Shaping a nanobody against a bacterial DUF2795 domain-containing protein

A glutamine on one of the target's helices lay at the center of the binding site, with hydrophobic and acidic residues around it. The target was a bacterial DUF2795 domain-containing protein, and the binder was a nanobody. All structures and binding outcomes here were computed from models of the complex, and none was measured.

Target sequence: MAKLNPIQVQKHLKGVDYPANREELIKRAQQNGADENAISVLQQIPDREYQAPTEVSEAVGDIV

Starting nanobody: EVQLVESGGGLVQAGGFLRLSCELRGSLVFVNLMAWFRQAPGKEREFVAGMRKKTEYAEFVKGRFTISRDNAKSTVYLQMSSLKPEDTAIYFCARLKTADSPWTVEGIDYWGRGTQVTVSS

The predicted pose of the binder on its target:
Amino acid sequence: MAKLNPIQVQKHLKGVDYPANREELIKRAQQNGADENAISVLQQIPDREYQAPTEVSEAVGDIV
Amino acid sequence: EVQLVESGGGLVQAGGFLRLSCELRGSLVFVNLMAWFRQAPGKEREFVAGMRKKTEYAEFVKGRFTISRDNAKSTVYLQMSSLKPEDTAIYFCARLKTADSPWTVEGIDYWGRGTQVTVSS
Repeated sequence: MAKLNPIQVQKHLKGVDYPANREELIKRAQQNGADENAISVLQQIPDREYQAPTEVSEAVGDIV
Repeated sequence: EVQLVESGGGLVQAGGFLRLSCELRGSLVFVNLMAWFRQAPGKEREFVAGMRKKTEYAEFVKGRFTISRDNAKSTVYLQMSSLKPEDTAIYFCARLKTADSPWTVEGIDYWGRGTQVTVSS
């Protein structure tokens, strides 16, 4: 079952040192074993500096 | 790998209705950041309608078309009404690269093969 929401994406972002940009988030998610759908979502968020996990969750929520 | 498959095109009289469908196939199953573009013979592809946080429409649409989605079917739709001969074109399903990409050919990372819409006078 393909379920993807901000909570599921955040599980793949454990250990990120904020602030972080999109590239850093993707790299951490790959290291944490994120699947193709999770990586695709992270590739689609705006490429900017994120100050905290909540900012990433908002960006993910705007596109899922 | 992402594959976009359009259907629903055809020949219709001016003033008529048509619903286009675009199925997202492959490993990605969520229908997000989707758009319809069109291309008439000898012209460049142009944006028609898009869906990211909210729906957006090209000026020439003027309320005649509605974009929608059904995530359970991995499908995006374009409901077309009050069709005009000027709407004759190949209609393409497209997916935007990122949430902040422009609704232009350069902002698109995946295209369908297109479906022909022909509106007779």

Numbering is sequential along each chain and follows no antibody scheme. That glutamine, Gln44, initially met the binder's Asn32 and Leu33 in CDR1 and its Thr98 and Ala99 in CDR3. In CDR2, binder Lys53 formed a salt bridge with target Asp62. Every substitution below was made in the binder, on the best design so far, and judged against that design.

Step 1. Leu28→Asn + Leu33→Lys + Ala99→Lys was predicted to be damaging. Leu28 had rested on the target's Glu36, Asn37 and Ser40, and Leu33 on its Gln44 and Ile63. Ala99 had touched target Pro46 and made a backbone-to-backbone hydrogen bond with Gln44. The variant could not be placed reliably. Polar groups may have spoiled the packing, but no single substitution could be blamed.

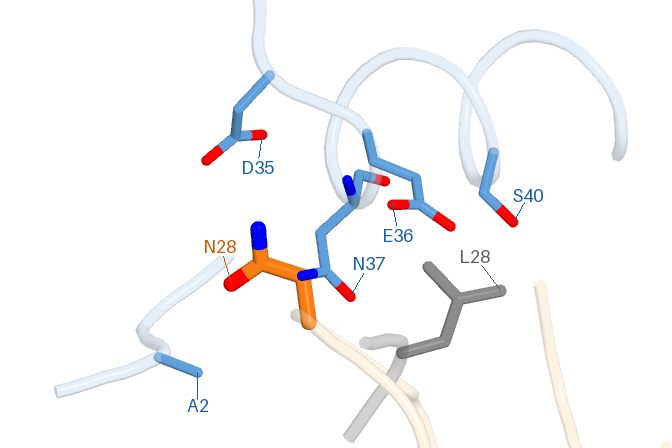
Leu28→Asn overlaid on the earlier pose near target Glu36, Asn37 and Ser40, with the old side chain gray, the new one orange and target residues blue. Each close-up shows one of several predicted models, with close polar atoms joined by dashes; some don't hold up in repeat predictions, and the text doesn't count them.

Step 2. Phe30→Ala + Leu96→Pro gave a poorer predicted binder. In CDR1, Phe30 had lain against target Leu4, while Leu96 in CDR3 only grazed Gln44. No dependable pose emerged. Alanine removed an aromatic surface and proline restricts the backbone, so either could have been responsible.

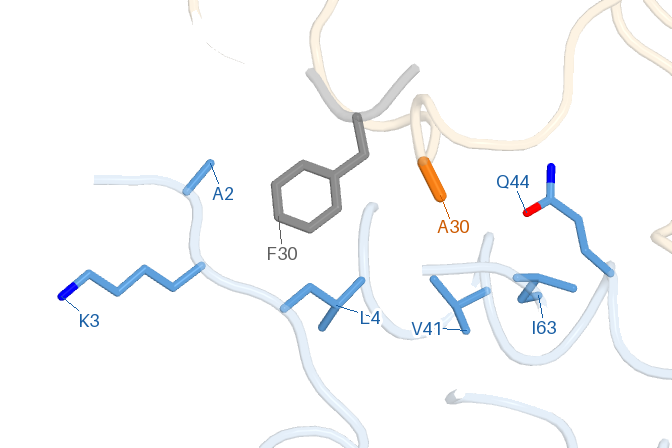
Phe30→Ala overlaid on the earlier pose near target Leu4, Val41, Gln44 and Ile63.

Step 3. With Asn32→Lys, predicted binding was essentially unchanged. The asparagine's hydrogen bond to target Gln44 gave way to packing against Ile63, an interaction that lysine's long hydrocarbon stem allows. The exchange appeared roughly even and was not kept.

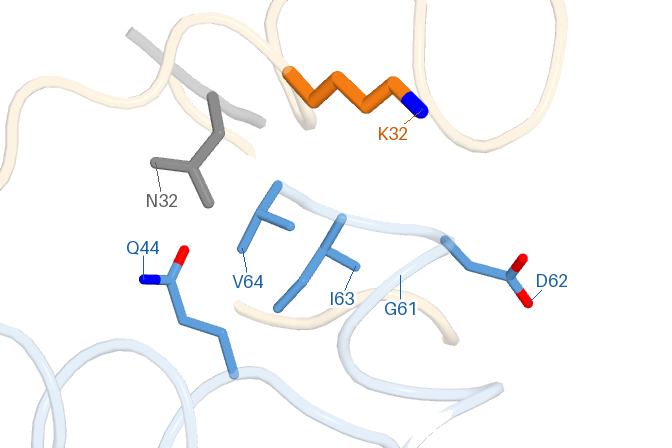
Asn32→Lys near target Gln44, Asp62 and Ile63.

Step 4. Leu28→Asn + Leu33→Tyr + Asp100→Phe reduced predicted binding. Both leucines lost their aliphatic side chains, and Asp100 in CDR3, which had touched target Pro46, became a bulky ring. With the pose uncertain, their separate effects could not be read.

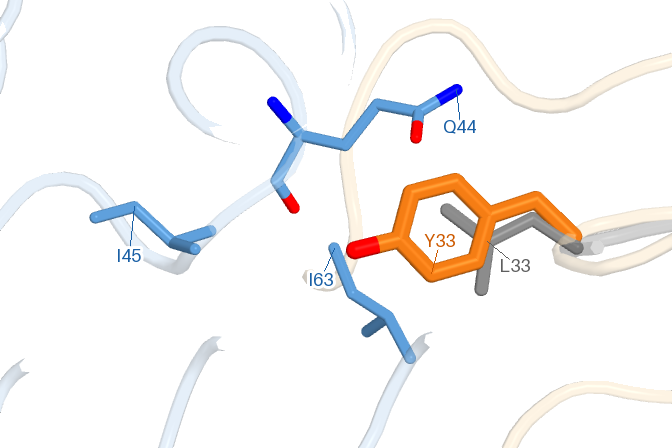
Leu33→Tyr overlaid on the earlier pose near target Gln44, Ile45 and Ile63.

Step 5. Leu96→Phe was predicted to be tolerated. The leucine had skimmed target Gln44, and the phenylalanine made no lasting contact. Elsewhere, binder Val29 reached target Met1, and binder Asn32 hydrogen-bonded to the backbone of Val64. These shifts brought no net gain, and the starting design was retained.

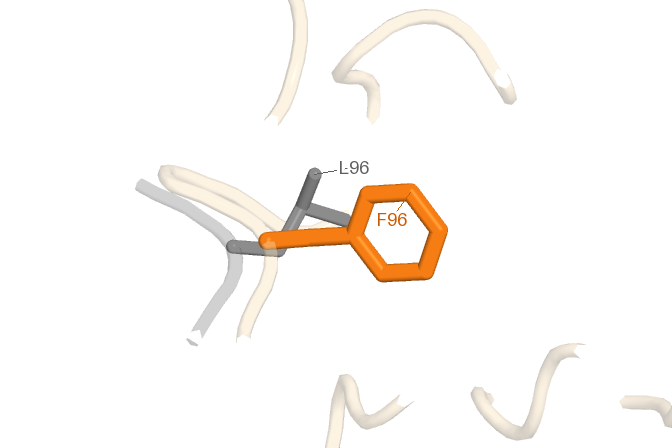
Leu96→Phe, with no target residue close enough to be drawn.

Step 6. Predicted binding fell with Leu28→Glu + Phe30→Ile. The model gave no trustworthy arrangement. Glutamate put a negative charge where leucine had lain against target Glu36, and isoleucine replaced the ring on Leu4. Repulsion and lost packing were both plausible.

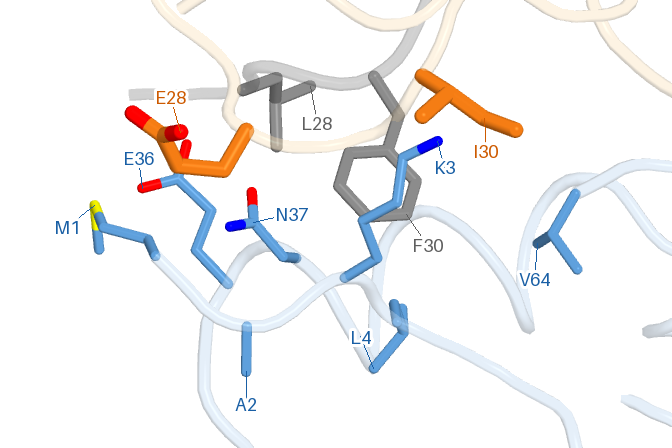
Leu28→Glu + Phe30→Ile near target Leu4, Glu36 and Asn37.

Step 7. Ser27→Phe + Ala99→Glu made a poorer predicted binder. Phenylalanine could not reproduce the hydrogen bond from Ser27 in CDR1 to target Glu36, and glutamate added size and charge beside Gln44 and Pro46. No reliable pose was found to show which mattered.

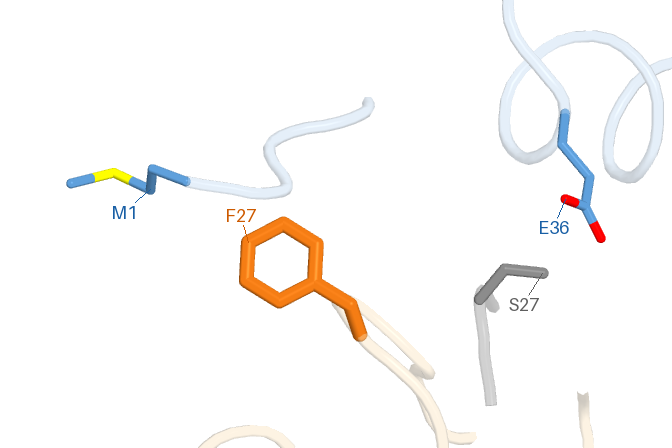
Ser27→Phe overlaid on the earlier pose near target Met1 and Glu36.

Step 8. Phe30→Tyr + Pro102→Ser left predicted binding about the same. Tyr30 preserved the contact with target Leu4, reached Asn37 and Val64, and hydrogen-bonded to Asn37 through its own backbone. Position 102 in CDR3 made no regular contact in either form. A second aromatic residue thus seemed acceptable at 30, but the pair was not adopted.

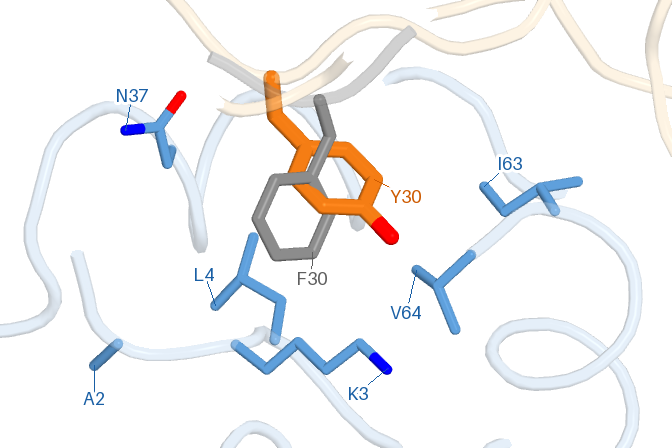
Phe30→Tyr near target Leu4, Asn37 and Val64.

Step 9. Phe30→Ser was predicted to be damaging. With the ring that covered target Leu4 gone, the binder had no well-defined placement. Together with the alanine, isoleucine and tyrosine variants, this single substitution suggested that position 30 needed a large aromatic surface.

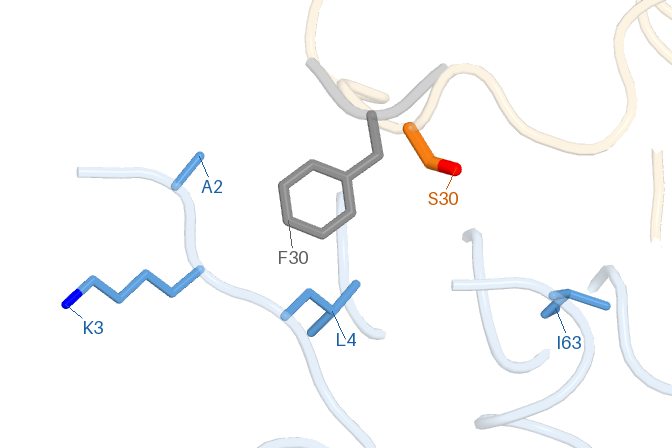
Phe30→Ser overlaid on the earlier pose near target Leu4 and Ile63.

Step 10. Leu33→Tyr reduced predicted binding. Leucine had fitted against target Gln44 and Ile63, whereas tyrosine yielded no convincing pose. Its rigid ring may have been too large or too polar there, which could also account for step 4.

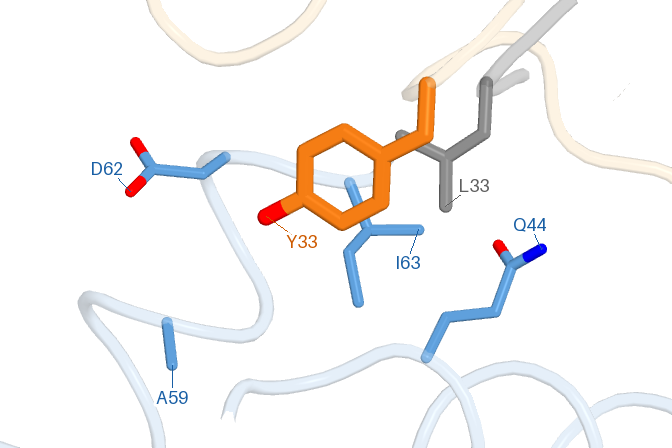
Leu33→Tyr near target Gln44, Asp62 and Ile63.

Step 11. Leu33→Thr gave a poorer predicted binder. Again the pose was unresolved. Threonine is shorter and more polar than leucine and probably covered target Gln44 and Ile63 less well. The starting sequence remained the best design so far.

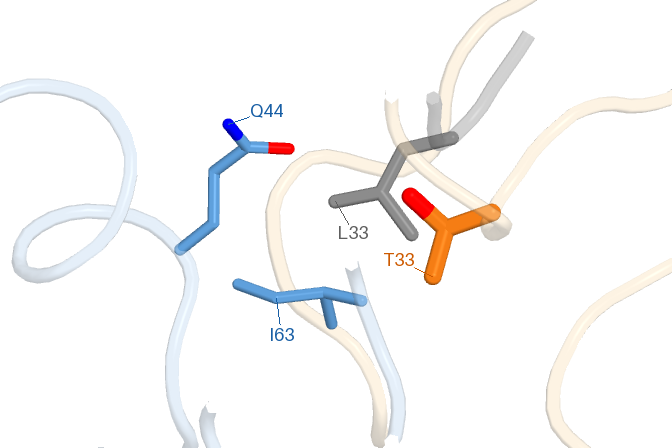
Leu33→Thr overlaid on the earlier pose near target Gln44 and Ile63.

Step 12. Leu28→Ala + Asn32→Lys + Arg95→His was predicted to be advantageous. Ala28 gave up the leucine's packing and only brushed target Ala2 and Asn37. Lys32 traded the bond to Gln44 for packing on Ile63 and a hydrogen bond to the backbone of Asp62. In CDR3, His95 hydrogen-bonded to Gln44, which arginine had scarcely reached. Histidine may have replaced the bond that position 32 surrendered, but the gain could be assigned only to the set. All three were carried forward.

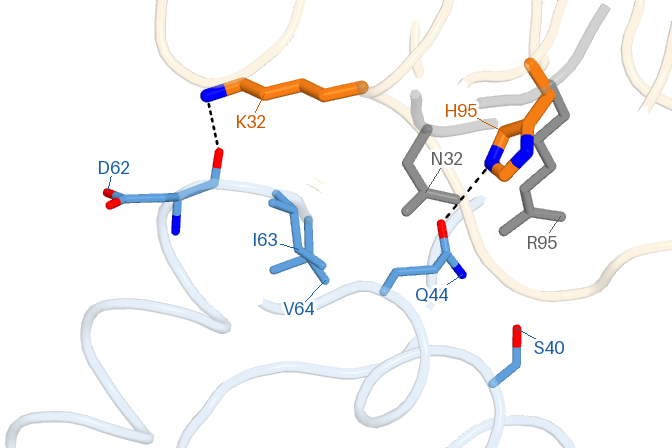
Asn32→Lys + Arg95→His near target Gln44, Asp62 and Ile63.

Step 13. Ala28→Tyr improved predicted binding. Where alanine had made glancing contact, tyrosine lay across target Glu36, Asn37 and Ser40 and hydrogen-bonded to the first two, while its backbone bonded to Gln44. A ring with a hydroxyl probably suited this polar helix face by offering both surface and a bonding group. Binder Lys32 also gained packing and a hydrogen bond at target Val64, although His95 lost its bond to Gln44. Tyr28 was kept.

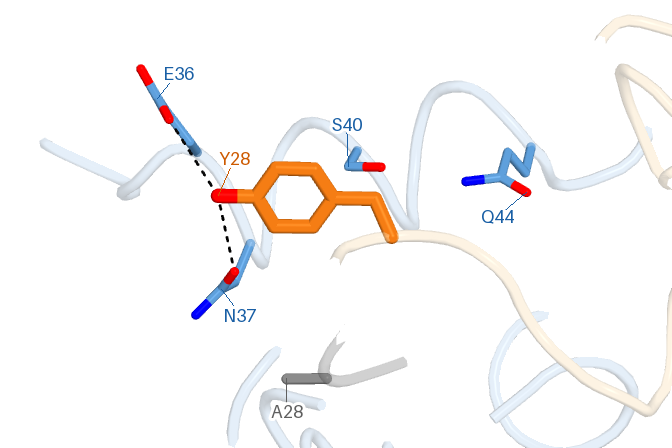
Ala28→Tyr near target Glu36, Asn37, Ser40 and Gln44, with the old binder overlaid on the new pose.

Step 14. Glu56→Lys was predicted to be tolerated. Neither side chain at this CDR2 position engaged the target consistently. Nearby, binder Lys53 gained a salt bridge with target Asp62, but without overall benefit, so Glu56 stayed.

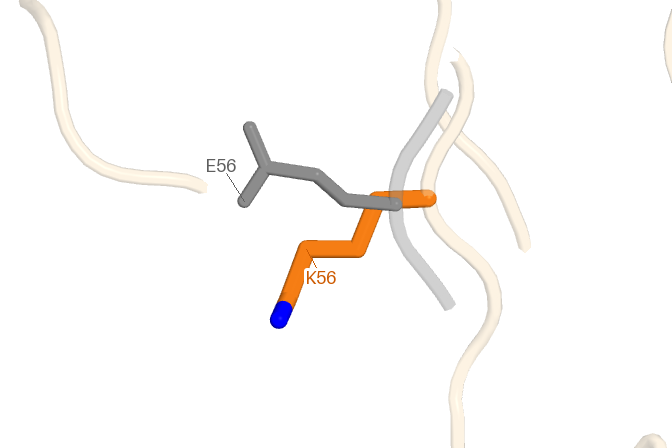
Glu56→Lys, with no target residue close enough to be drawn.

Step 15. Leu33→Ile + Leu96→Phe produced a better predicted binder. Ile33 held target Ile63 but lost Gln44, and Phe96 grazed Gln44 as leucine had. Binder Lys32 now packed against target Asp62, while Lys53 exchanged its packing on Asp62 for a salt bridge. The substituted residues' own contacts did not explain the gain. Both entered the best design so far.

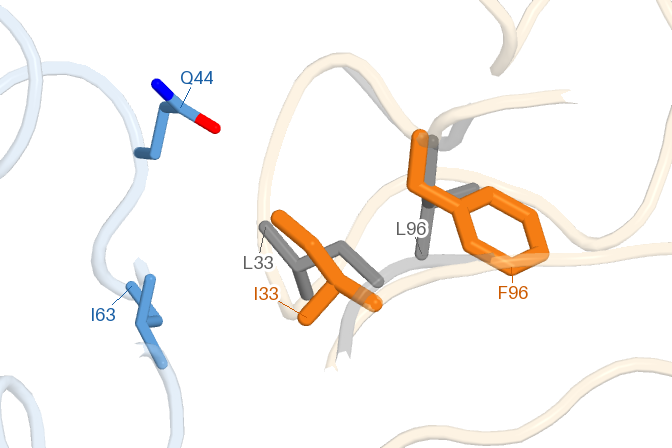
Leu33→Ile + Leu96→Phe near target Gln44 and Ile63.

Step 16. Ser27→Glu + Tyr28→Phe was predicted to be severely damaging. Ser27 no longer had a regular target partner, but glutamate introduced negative charge near target Glu36. Phenylalanine lacked the hydroxyl available to Tyr28 for bonding with that same residue. No credible pose remained, and the two effects could not be separated.

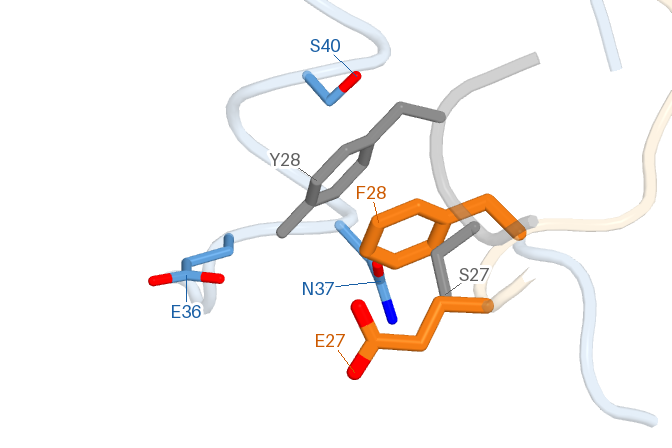
Ser27→Glu + Tyr28→Phe overlaid on the earlier pose near target Glu36, Asn37 and Ser40.

Step 17. Phe96→Gln + Thr98→Asp sharply reduced predicted binding. Thr98 had packed against target Gln44, with Phe96 at the fringe of that contact. The variant could not be positioned with confidence. Losing the ring may have unsettled CDR3, or aspartate's charge may have been costly to bury.

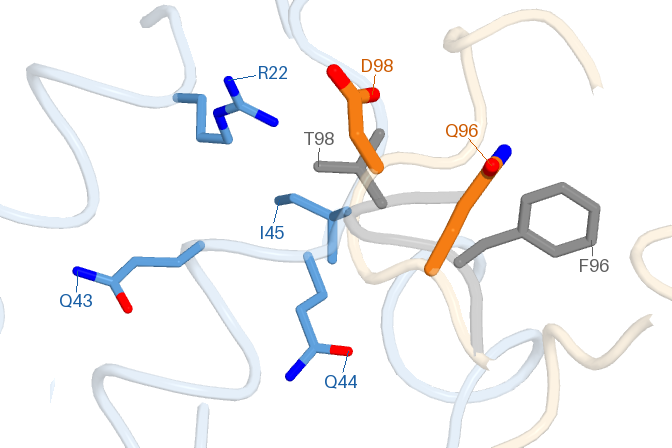
Phe96→Gln + Thr98→Asp overlaid on the earlier pose near target Arg22, Gln43, Gln44 and Ile45.

Step 18. Ile33→Leu improved predicted binding and was kept. Leucine, which branches farther from the backbone, touched target Gln44 as well as Ile63. Packing on target Asp62 passed from binder Lys32 back to Lys53. This reversion left Phe96 as the only difference from the design of step 13, implying that it helped in this background, perhaps indirectly, despite its neutral result in step 5.

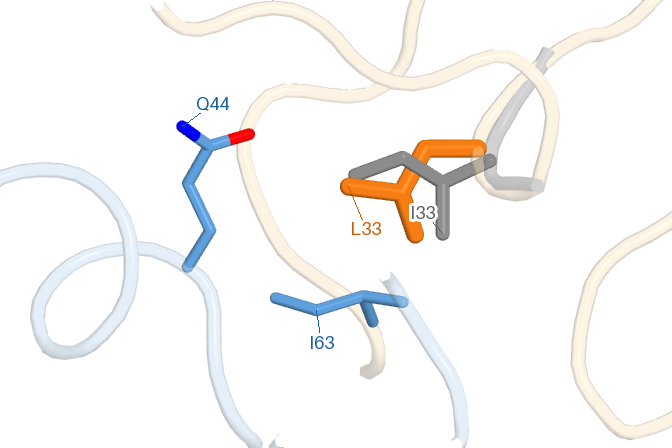
Ile33→Leu near target Gln44 and Ile63.

Step 19. His95→Tyr gave a poorer predicted binder. Tyrosine hydrogen-bonded to target Gln44, which histidine by then hardly touched, but binder Lys32 lost a hydrogen bond to the backbone of Gly61. The larger ring may have shifted the neighboring loop, costing more than its new bond supplied. His95 was retained.

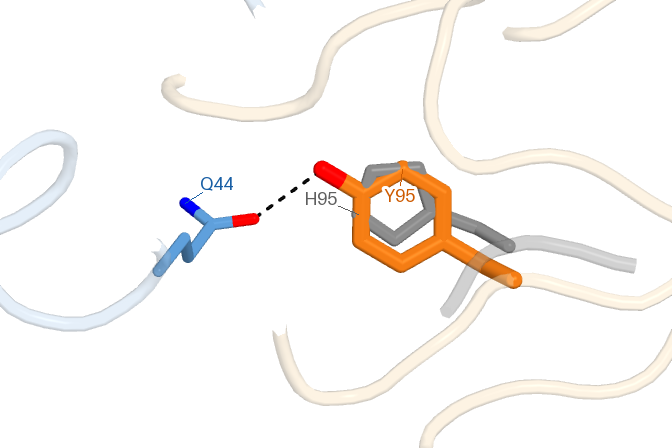
His95→Tyr near target Gln44.

The best design overall came from step 18 and carried Leu28→Tyr + Asn32→Lys + Arg95→His + Leu96→Phe. It was a far better predicted binder than the start, with a confidently modeled interface.

Final nanobody: EVQLVESGGGLVQAGGFLRLSCELRGSYVFVKLMAWFRQAPGKEREFVAGMRKKTEYAEFVKGRFTISRDNAKSTVYLQMSSLKPEDTAIYFCAHFKTADSPWTVEGIDYWGRGTQVTVSS

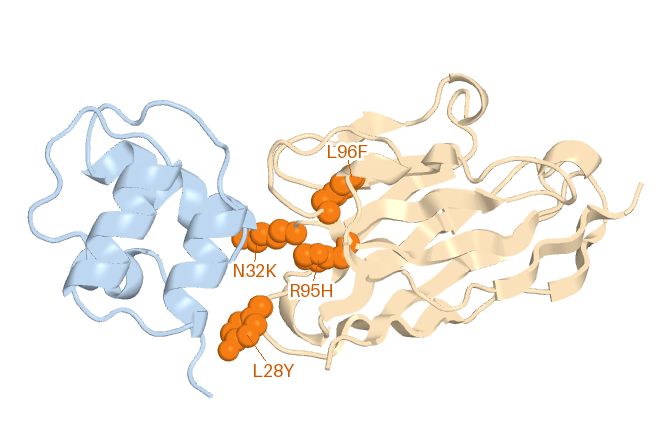
The final complex, with the target pale blue, the binder pale orange and side chains that differ from the start as orange spheres.

For this target, the predictions favored surrounding Gln44 while holding the surfaces on either side. In CDR1, they favored tyrosine at 28 to cover the target's Glu36, Asn37 and Ser40 and bond to Glu36. They favored an aromatic ring at 30, finally seated on Val41, Gln44, Ile63 and Val64, and leucine at 33 to span Gln44 and Ile63. Lysine at 32, neutral when introduced alone, packed against Ile63 and Val64 and bonded to the backbone of Gly61 and Val64.

In CDR2, the positive charge of Lys53 complemented target Glu58 and Asp62. In CDR3, Thr98 lay against Gln44, Ala99 paired with its backbone and touched Ile45 and Pro46, and Asp100 met Pro46 and the backbone of Asp47. His95 and Phe96 belonged to the favored combination despite little direct contact.

The predictions disfavored a small polar residue at 30, tyrosine or threonine at 33, and tyrosine at 95. They also cautioned against acidic residues at 27, 28, 98 and 99, although these appeared only alongside other substitutions. Added contacts alone did not ensure better predicted binding; the favored side chains were those that fitted while preserving their neighbors' interactions.